Biochemist: The target is the cation tolerance protein CutA from Gammaproteobacteria: MTKAILILCSCPGQIAAEQLAKTLVDSKYAACVTILPTVTSVYRWNDSIETANESLLLIKTNSKHYQALEDTIKQQHPYAIPEIIALPIEHGLASYLSWIEQCTDL

The starting binder is an antibody Fv: VH: QVQLQESGPGLVAPSQSLSITCTVSGFSLTSYFVNWVRQPPGKGLEWLGMIDHKGNTKYNSALKSRLSISKDNSKSQVFLKMNSLHTDDTARYYCARTDDGRIDYWGQGTTLTVSS VL: DIVLTQSPASLSASVGETVTITCRASGNVYTGLAWYQQKQGKSPQLLVYYISLLADGVPSRFSGSGSGTQYSLKINSLQPDDFGSYYCQHFGSNSSTFGGGTKLEIK

The predicted pose of the binder on its target:
């Protein structure tokens, strides 16, 4: 088990995603944020199935920053209930994992 | 062309309830958020709440106990309900769209007067 | 909730002058800040969002800046059409709020 985590966070569009990514990297709460510019979300609303286009952030960081990262996201995120889900990174290239640590060393 | 239009009762007595409808065109409520904002005569803007594309709501904490926002995606309508009206609730009420973290289009607003 | 304090509450200026309106937040708003213009009798219109991004059709003489708790809207070379009220707005997952407004009048 590494100390690195991958956080999934959806945004309403590319502009919101880029602004949030810049905030997280600038604050050193994230080493890197990859943006998937268009994903389709499928959900239920009022007994019908709806779809929406969103952007998805893939946030790479140290697990020790999760709570600060979550708080930062909530402070500027346009959704009332933002998707913020952390996954542990079990394995990774050693030099890349070291780079994540260096970028997020506050 | 993106448009939002508010429709409401105009005049309501104190202690009654307000119901305003925002009818939208040129975009889908499954992809955009709608905000409610009011402006008392001669005063500034006050955010009331919003409903996102998934139907989740958030409200101005000072007014939360009296507000309800809902929508009907198939009719392209968003609804604002406010209970227990006071004369201080007299204002112009706007609905406004959020796109990608910004309020980019506003309705013309509808005036509500709360008076005996 | 974040409280936004705008200053000045009102301002008189001449055509051609440069003015700056400030918005102070009670906590860090990061990039969740926008500016709106409202002319008398009209609906508000977006000027600037995410601190410094100009909305479509807004002339480059408008600019936004700031970080942390201090934000500004600058209007270079005031035009007759710029007089009206200006509001800052913050948004986040819990709530949104507007500043108290700044009225810009012709001197």

Where does it sit?

Structural biologist: The heavy chain meets the strands around Y43 and W45, loop P78 to I81, and the helix start after G13. The light chain covers the helices bearing Q19 and Q76. H: and L: mark antibody residues, numbered sequentially along each chain; target residues have no prefix. Every structure and outcome here is a computed prediction, with nothing measured.

Biochemist: L:T31 hydrogen-bonds to Q76, and L:Y50 lies against I15, A16 and Q19. Should I expect L:T31S with L:Y50L to change binding?

Structural biologist: Yes, predicted binding is far worse, and the start remains our baseline. No reliable pose emerges. Leucine may cover that helix less well than a broad ring, but either mutation could be responsible.

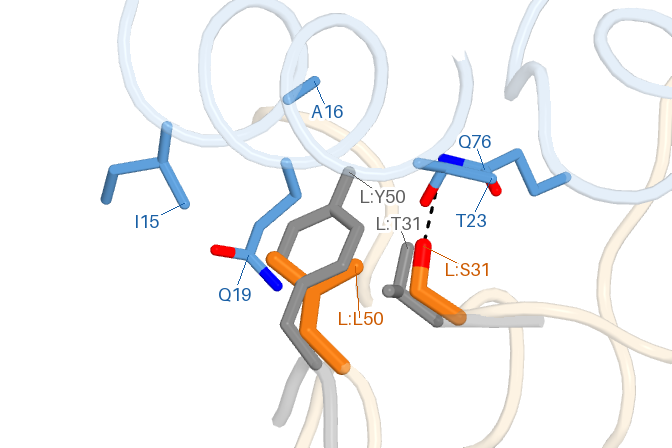
L:Y50L and L:T31S near I15, A16, Q19 and Q76, with old side chains gray, new ones orange and target residues blue. The close-ups each come from a single predicted structure, whose polar contacts are dashed; the description keeps to bonds found in a majority of the models.

Biochemist: H:K58 touches A80, and H:D100 hydrogen-bonds to the backbone of G13, I15 and A16. Does H:K58V with H:D100L leave affinity intact?

Structural biologist: No, predicted affinity drops steeply, with no dependable pose. A helix's first turn exposes backbone NH groups that a carboxylate can cap and leucine cannot. That is a plausible cause, though H:K58V may contribute.

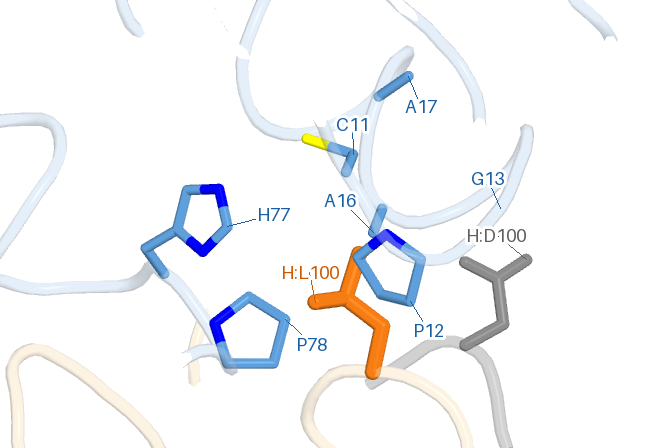
H:D100L laid onto the baseline pose, near P12, G13, A16 and P78.

Biochemist: How would you classify H:D100E alone, at that same helix start: enhancing, neutral or detrimental?

Structural biologist: Enhancing in the prediction, so it becomes the baseline. Glutamate bonds to the I15 and A16 backbone and rests against P12, G13 and I15. Its extra methylene probably improves the fit while preserving the cap, despite lost hydrogen bonds to G13 and between H:T30 and Y43.

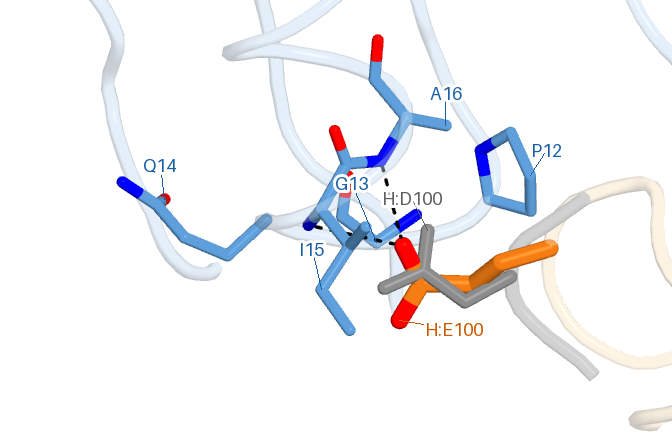
H:D100E beside P12, G13, I15 and A16.

Biochemist: H:E100 now caps the helix, and L:G32 grazes Q76. What should I expect from H:E100N with L:G32I?

Structural biologist: Much weaker predicted binding, and no trustworthy pose. Asparagine is shorter and lacks the charge that suits a helix start, while isoleucine may crowd Q76. I can't separate the two.

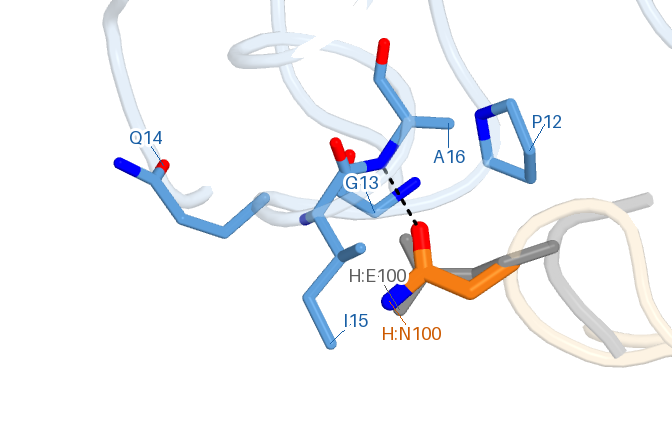
H:E100N beside P12, G13, I15 and A16.

Biochemist: L:G92 lightly brushes K74 through H77. Does affinity survive L:G92R together with H:E100L at the cap?

Structural biologist: No, computed affinity falls sharply, and the model finds no convincing placement. Leucine again cannot cap the helix, and arginine may be too bulky or too positive beside K74.

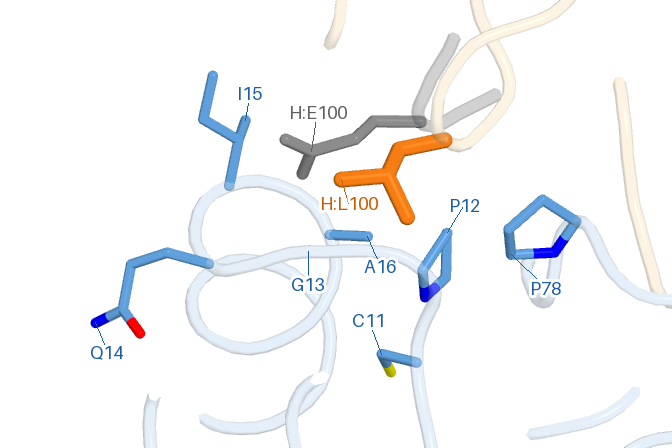
H:E100L laid onto the baseline pose, near P12, G13, I15 and A16.

Biochemist: L:N94 just reaches K74. How do you classify L:N94R combined with returning the cap to aspartate, H:E100D?

Structural biologist: Detrimental, as modelled. Aspartate resumes its earlier backbone bonds, L:R94 puts positive charge near K74, and L:F91 loses H77. Aspartate was already the less favored acid, so repulsion is only a possible extra cost.

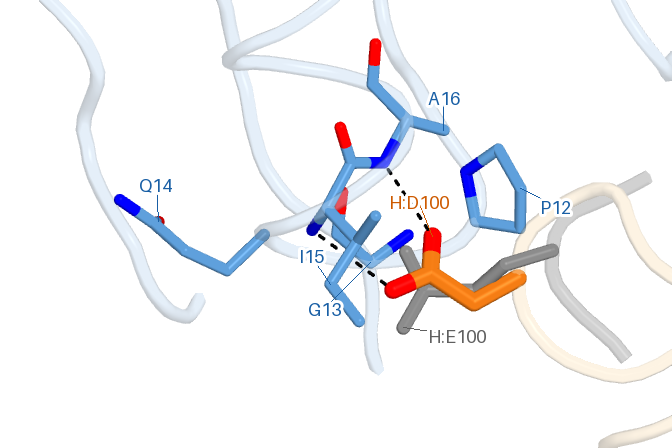
H:E100D beside G13, I15 and A16.

Biochemist: L:N28 skims Q75. L:S93 hydrogen-bonds to the K74 and H77 backbone and nestles against K74 and P82. Should L:N28T with L:S93N change binding?

Structural biologist: Yes, for the worse, by prediction. L:T28 makes no lasting contact. L:N93 keeps the H77 bond and touches K74 and Q75, but loses the K74 bonds and P82. The L:H90 bond to Q75 and the H:K54 salt bridge to E54 also go. Serine may simply fit this backbone better, though neither mutation is isolated.

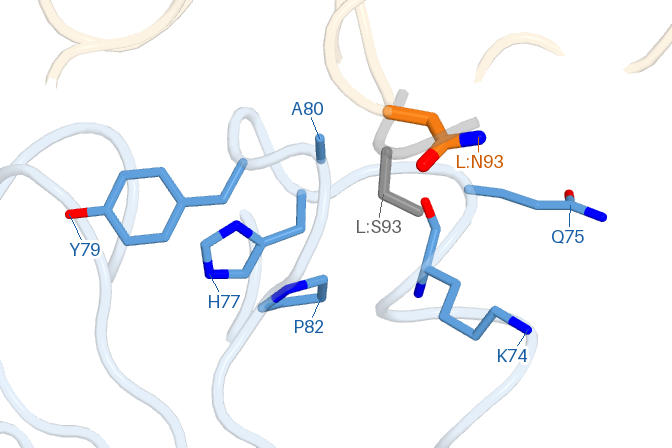
L:S93N among K74, Q75, H77 and P82.

Biochemist: H:T30 now only grazes Y43 and E50 through A52, while H:F33 lies against P78 and Y79. Does H:T30S with H:F33A leave affinity intact?

Structural biologist: Predicted affinity actually rises, and both join the baseline. H:S30 makes a backbone hydrogen bond to Y43 and touches E50. H:A33 has no stable contact, H:H53 settles against Y43, and H:K54 loses its salt bridge. Smaller side chains may let these loops sit closer to Y43, but the credit belongs to the pair.

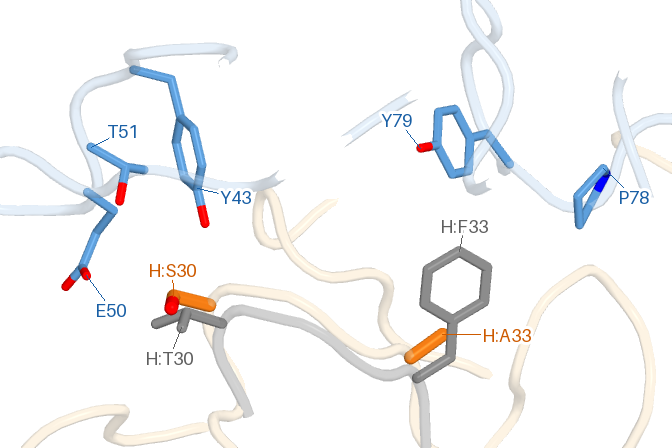
H:T30S and H:F33A near Y43, E50, P78 and Y79.

Biochemist: H:H53 touches Y43 and Y79, with a backbone bond to Y43, and H:A33 stays off the target. How do you classify H:H53L with H:A33G?

Structural biologist: Neutral in the model, so the baseline stands. H:G33 stays clear. Leucine keeps the backbone bond and Y79 but loses the packing with Y43. New links from H:D52 to the A80 backbone and H:K54 to E54 may compensate.

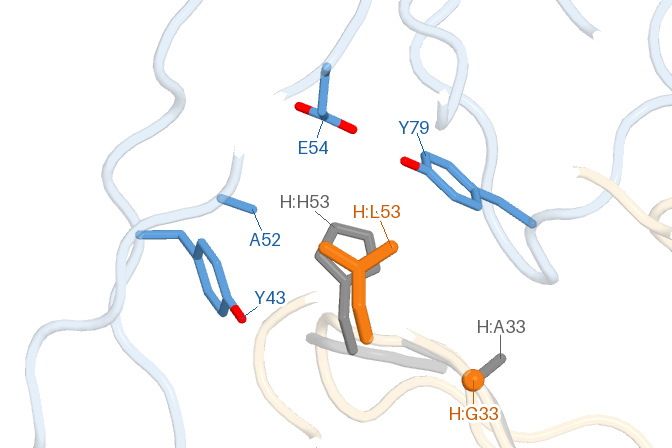
H:H53L and H:A33G, with Y43, E54 and Y79.

Biochemist: H:N56 leans on I81, and L:G32 still only grazes Q76. Should I expect H:N56H with L:G32A to change binding?

Structural biologist: Yes, predicted binding improves, and both carry forward. Histidine keeps the I81 contact, and alanine sits against Q76. L:T31 gains a hydrogen bond to Q19 and loses its backbone bond to Q76, though it remains bonded to that residue. A methyl may fill a gap too small for isoleucine, or the ring may cover I81 better.

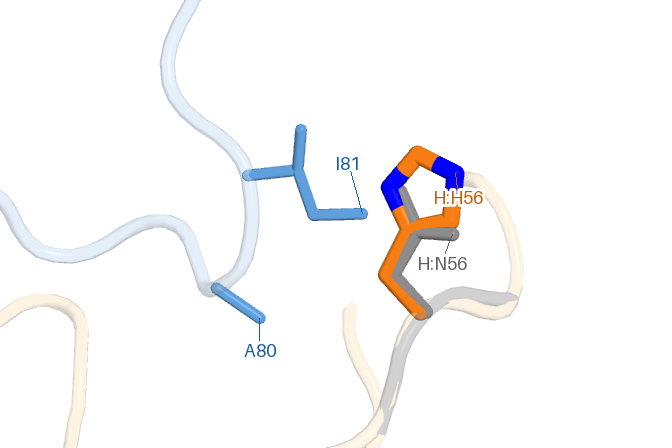
H:N56H beside A80 and I81.

Biochemist: L:T31 now bridges Q19 and Q76, and H:G101 skims P78. Does L:T31L with H:G101W preserve affinity?

Structural biologist: No, modelled affinity drops a long way. Tryptophan rests on P78, while leucine touches Q19 and bonds to Q76 only through its backbone. L:Y49 loses I15, and L:F91 loses Q76 and H77. The missing hydroxyl, the added bulk or both could explain it.

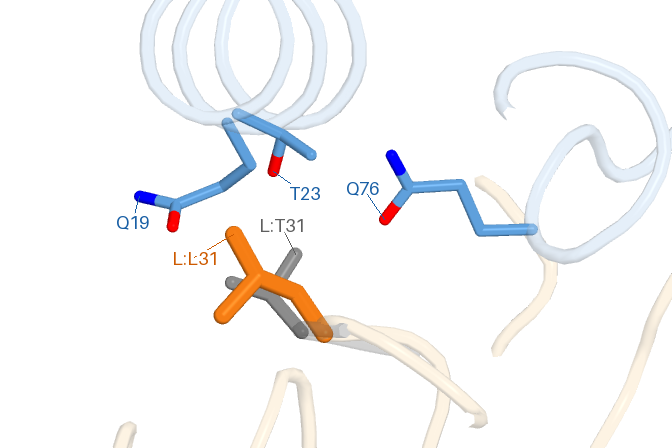
L:T31L near Q19, T23 and Q76.

Biochemist: L:V29 and L:N94 make glancing contact with Q76 and K74, respectively. How would you class L:V29I with L:N94E?

Structural biologist: Neutral, by prediction, so neither is kept. Isoleucine stays marginal, glutamate forms a salt bridge with K74, and L:F91 loses H77. A charge pair at the rim may barely repay the cost of shedding water.

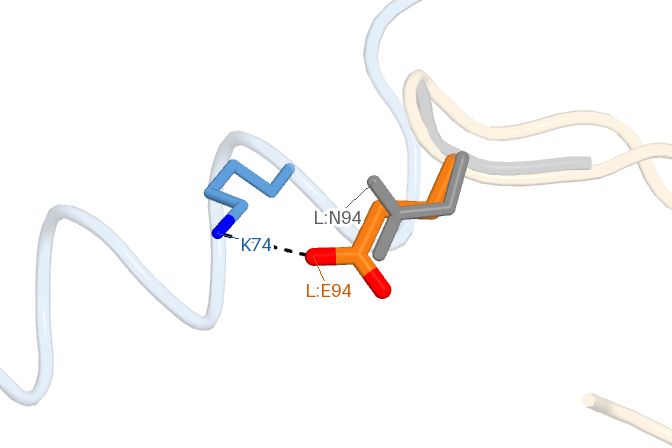
L:N94E beside K74.

Biochemist: Neither H:T98 nor L:S52 has a persistent target contact. Should H:T98A with L:S52T change anything?

Structural biologist: Predicted binding stays about level, and the baseline holds. Both remain off the target, which probably explains it, although H:E100 gains packing with A16 and L:F91 loses Q76 and H77.

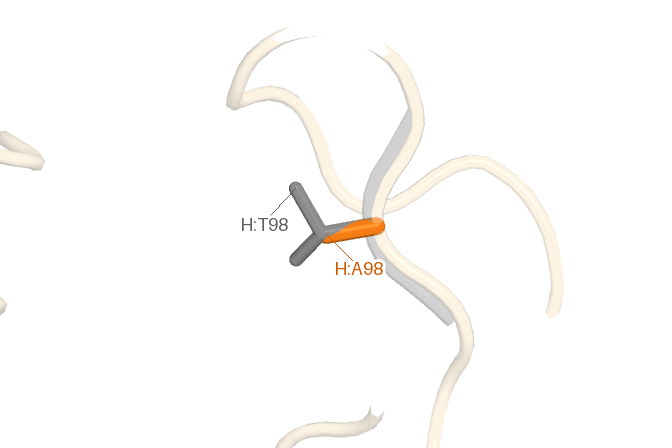
H:T98A, with no target residue near enough to draw.

Biochemist: H:E100 caps the helix, and L:S93 holds the K74 and H77 backbone. Does H:E100R with L:S93G leave affinity intact?

Structural biologist: No, predicted affinity drops. Arginine only brushes P12, G13 and A16, without capping. Glycine bonds backbone to backbone with K74 and Q75, but gives up H77 and P82, and L:T31 loses Q19. Both reversed charge and the missing serine hydroxyl are plausible costs.

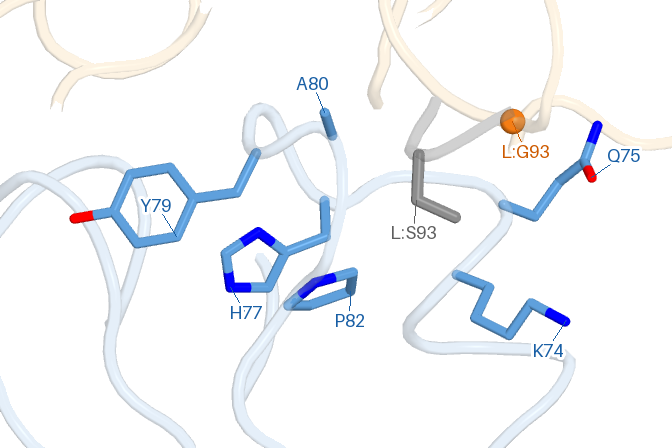
L:S93G near K74, Q75, H77 and P82.

Biochemist: H:A33 has no lasting contact. Is H:A33G by itself enhancing, neutral or detrimental?

Structural biologist: Neutral as computed, so alanine stays. Glycine makes no contact either, suggesting that the methyl matters little and that H:H53L was tolerated in the earlier variant.

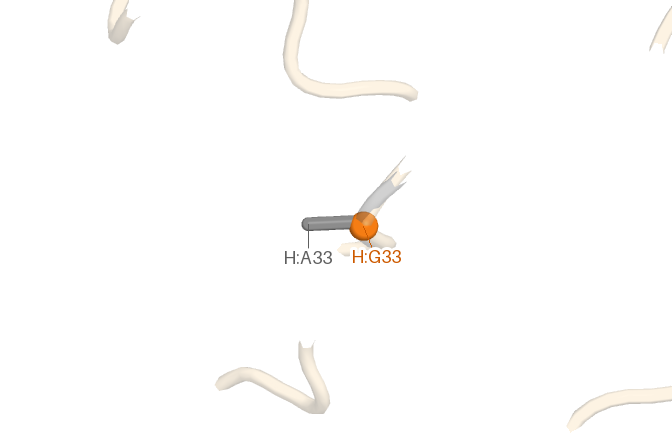
H:A33G, with no target residue within drawing range.

Biochemist: H:R102 grazes I15, as L:V29 does Q76. Should I expect H:R102Y with L:V29I to alter binding?

Structural biologist: Predicted binding is essentially unchanged, and the baseline stays. Both new residues remain peripheral. L:F91 loses its packing with Q76, H77 and P78, and the contacts don't explain why that costs so little.

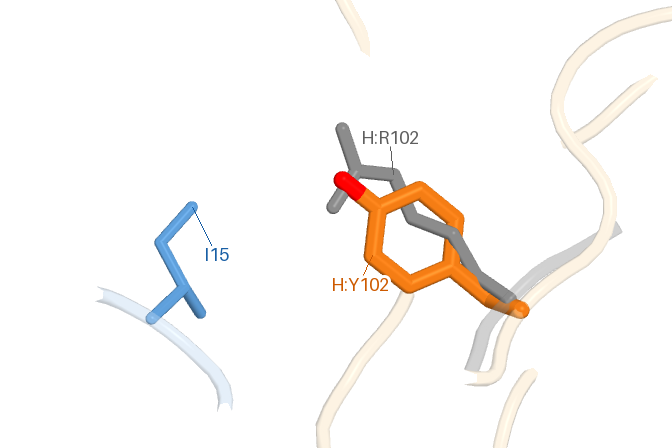
H:R102Y beside I15.

Biochemist: Which design comes out best overall?

Structural biologist: The baseline carrying H:T30S, H:F33A, H:N56H, H:D100E and L:G32A. It has a confidently modelled interface and far better predicted binding than the start: VH: QVQLQESGPGLVAPSQSLSITCTVSGFSLSSYAVNWVRQPPGKGLEWLGMIDHKGHTKYNSALKSRLSISKDNSKSQVFLKMNSLHTDDTARYYCARTDEGRIDYWGQGTTLTVSS VL: DIVLTQSPASLSASVGETVTITCRASGNVYTALAWYQQKQGKSPQLLVYYISLLADGVPSRFSGSGSGTQYSLKINSLQPDDFGSYYCQHFGSNSSTFGGGTKLEIK

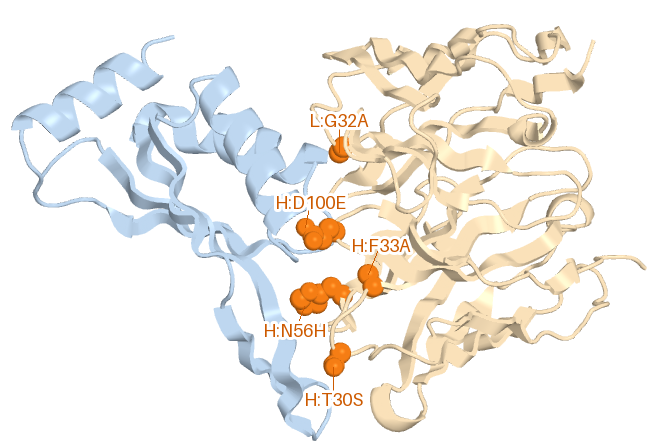
The final complex, with the target pale blue, the binder pale orange and side chains that differ from the start as orange spheres.

Biochemist: So what does this target want from a binder?

Structural biologist: Most clearly, the predictions favor an acid at H:100 to cap the helix at I15 and A16, with glutamate ahead of aspartate. The other lessons come mostly from paired mutations and are less certain. The light chain appears to want threonine at L:31 between Q19 and Q76, alanine at L:32, tyrosine at L:50 over I15 to Q19, and serine at L:93 against the K74 and H77 backbone. On the heavy chain, the predictions favor serine at H:30 by Y43, a small residue at H:33 and histidine at H:56 on I81, while H:53 accepts histidine or leucine against Y79. L:Y30 against the helices and H:K71 and H:N73 on W45 also carry contacts, but no variant probes them.

The predictions argue against an uncharged or positive residue at H:100 and, more tentatively, against bulk at L:32, L:92 or H:101 and positive charge near K74. An added salt bridge to K74 brings no evident predicted gain.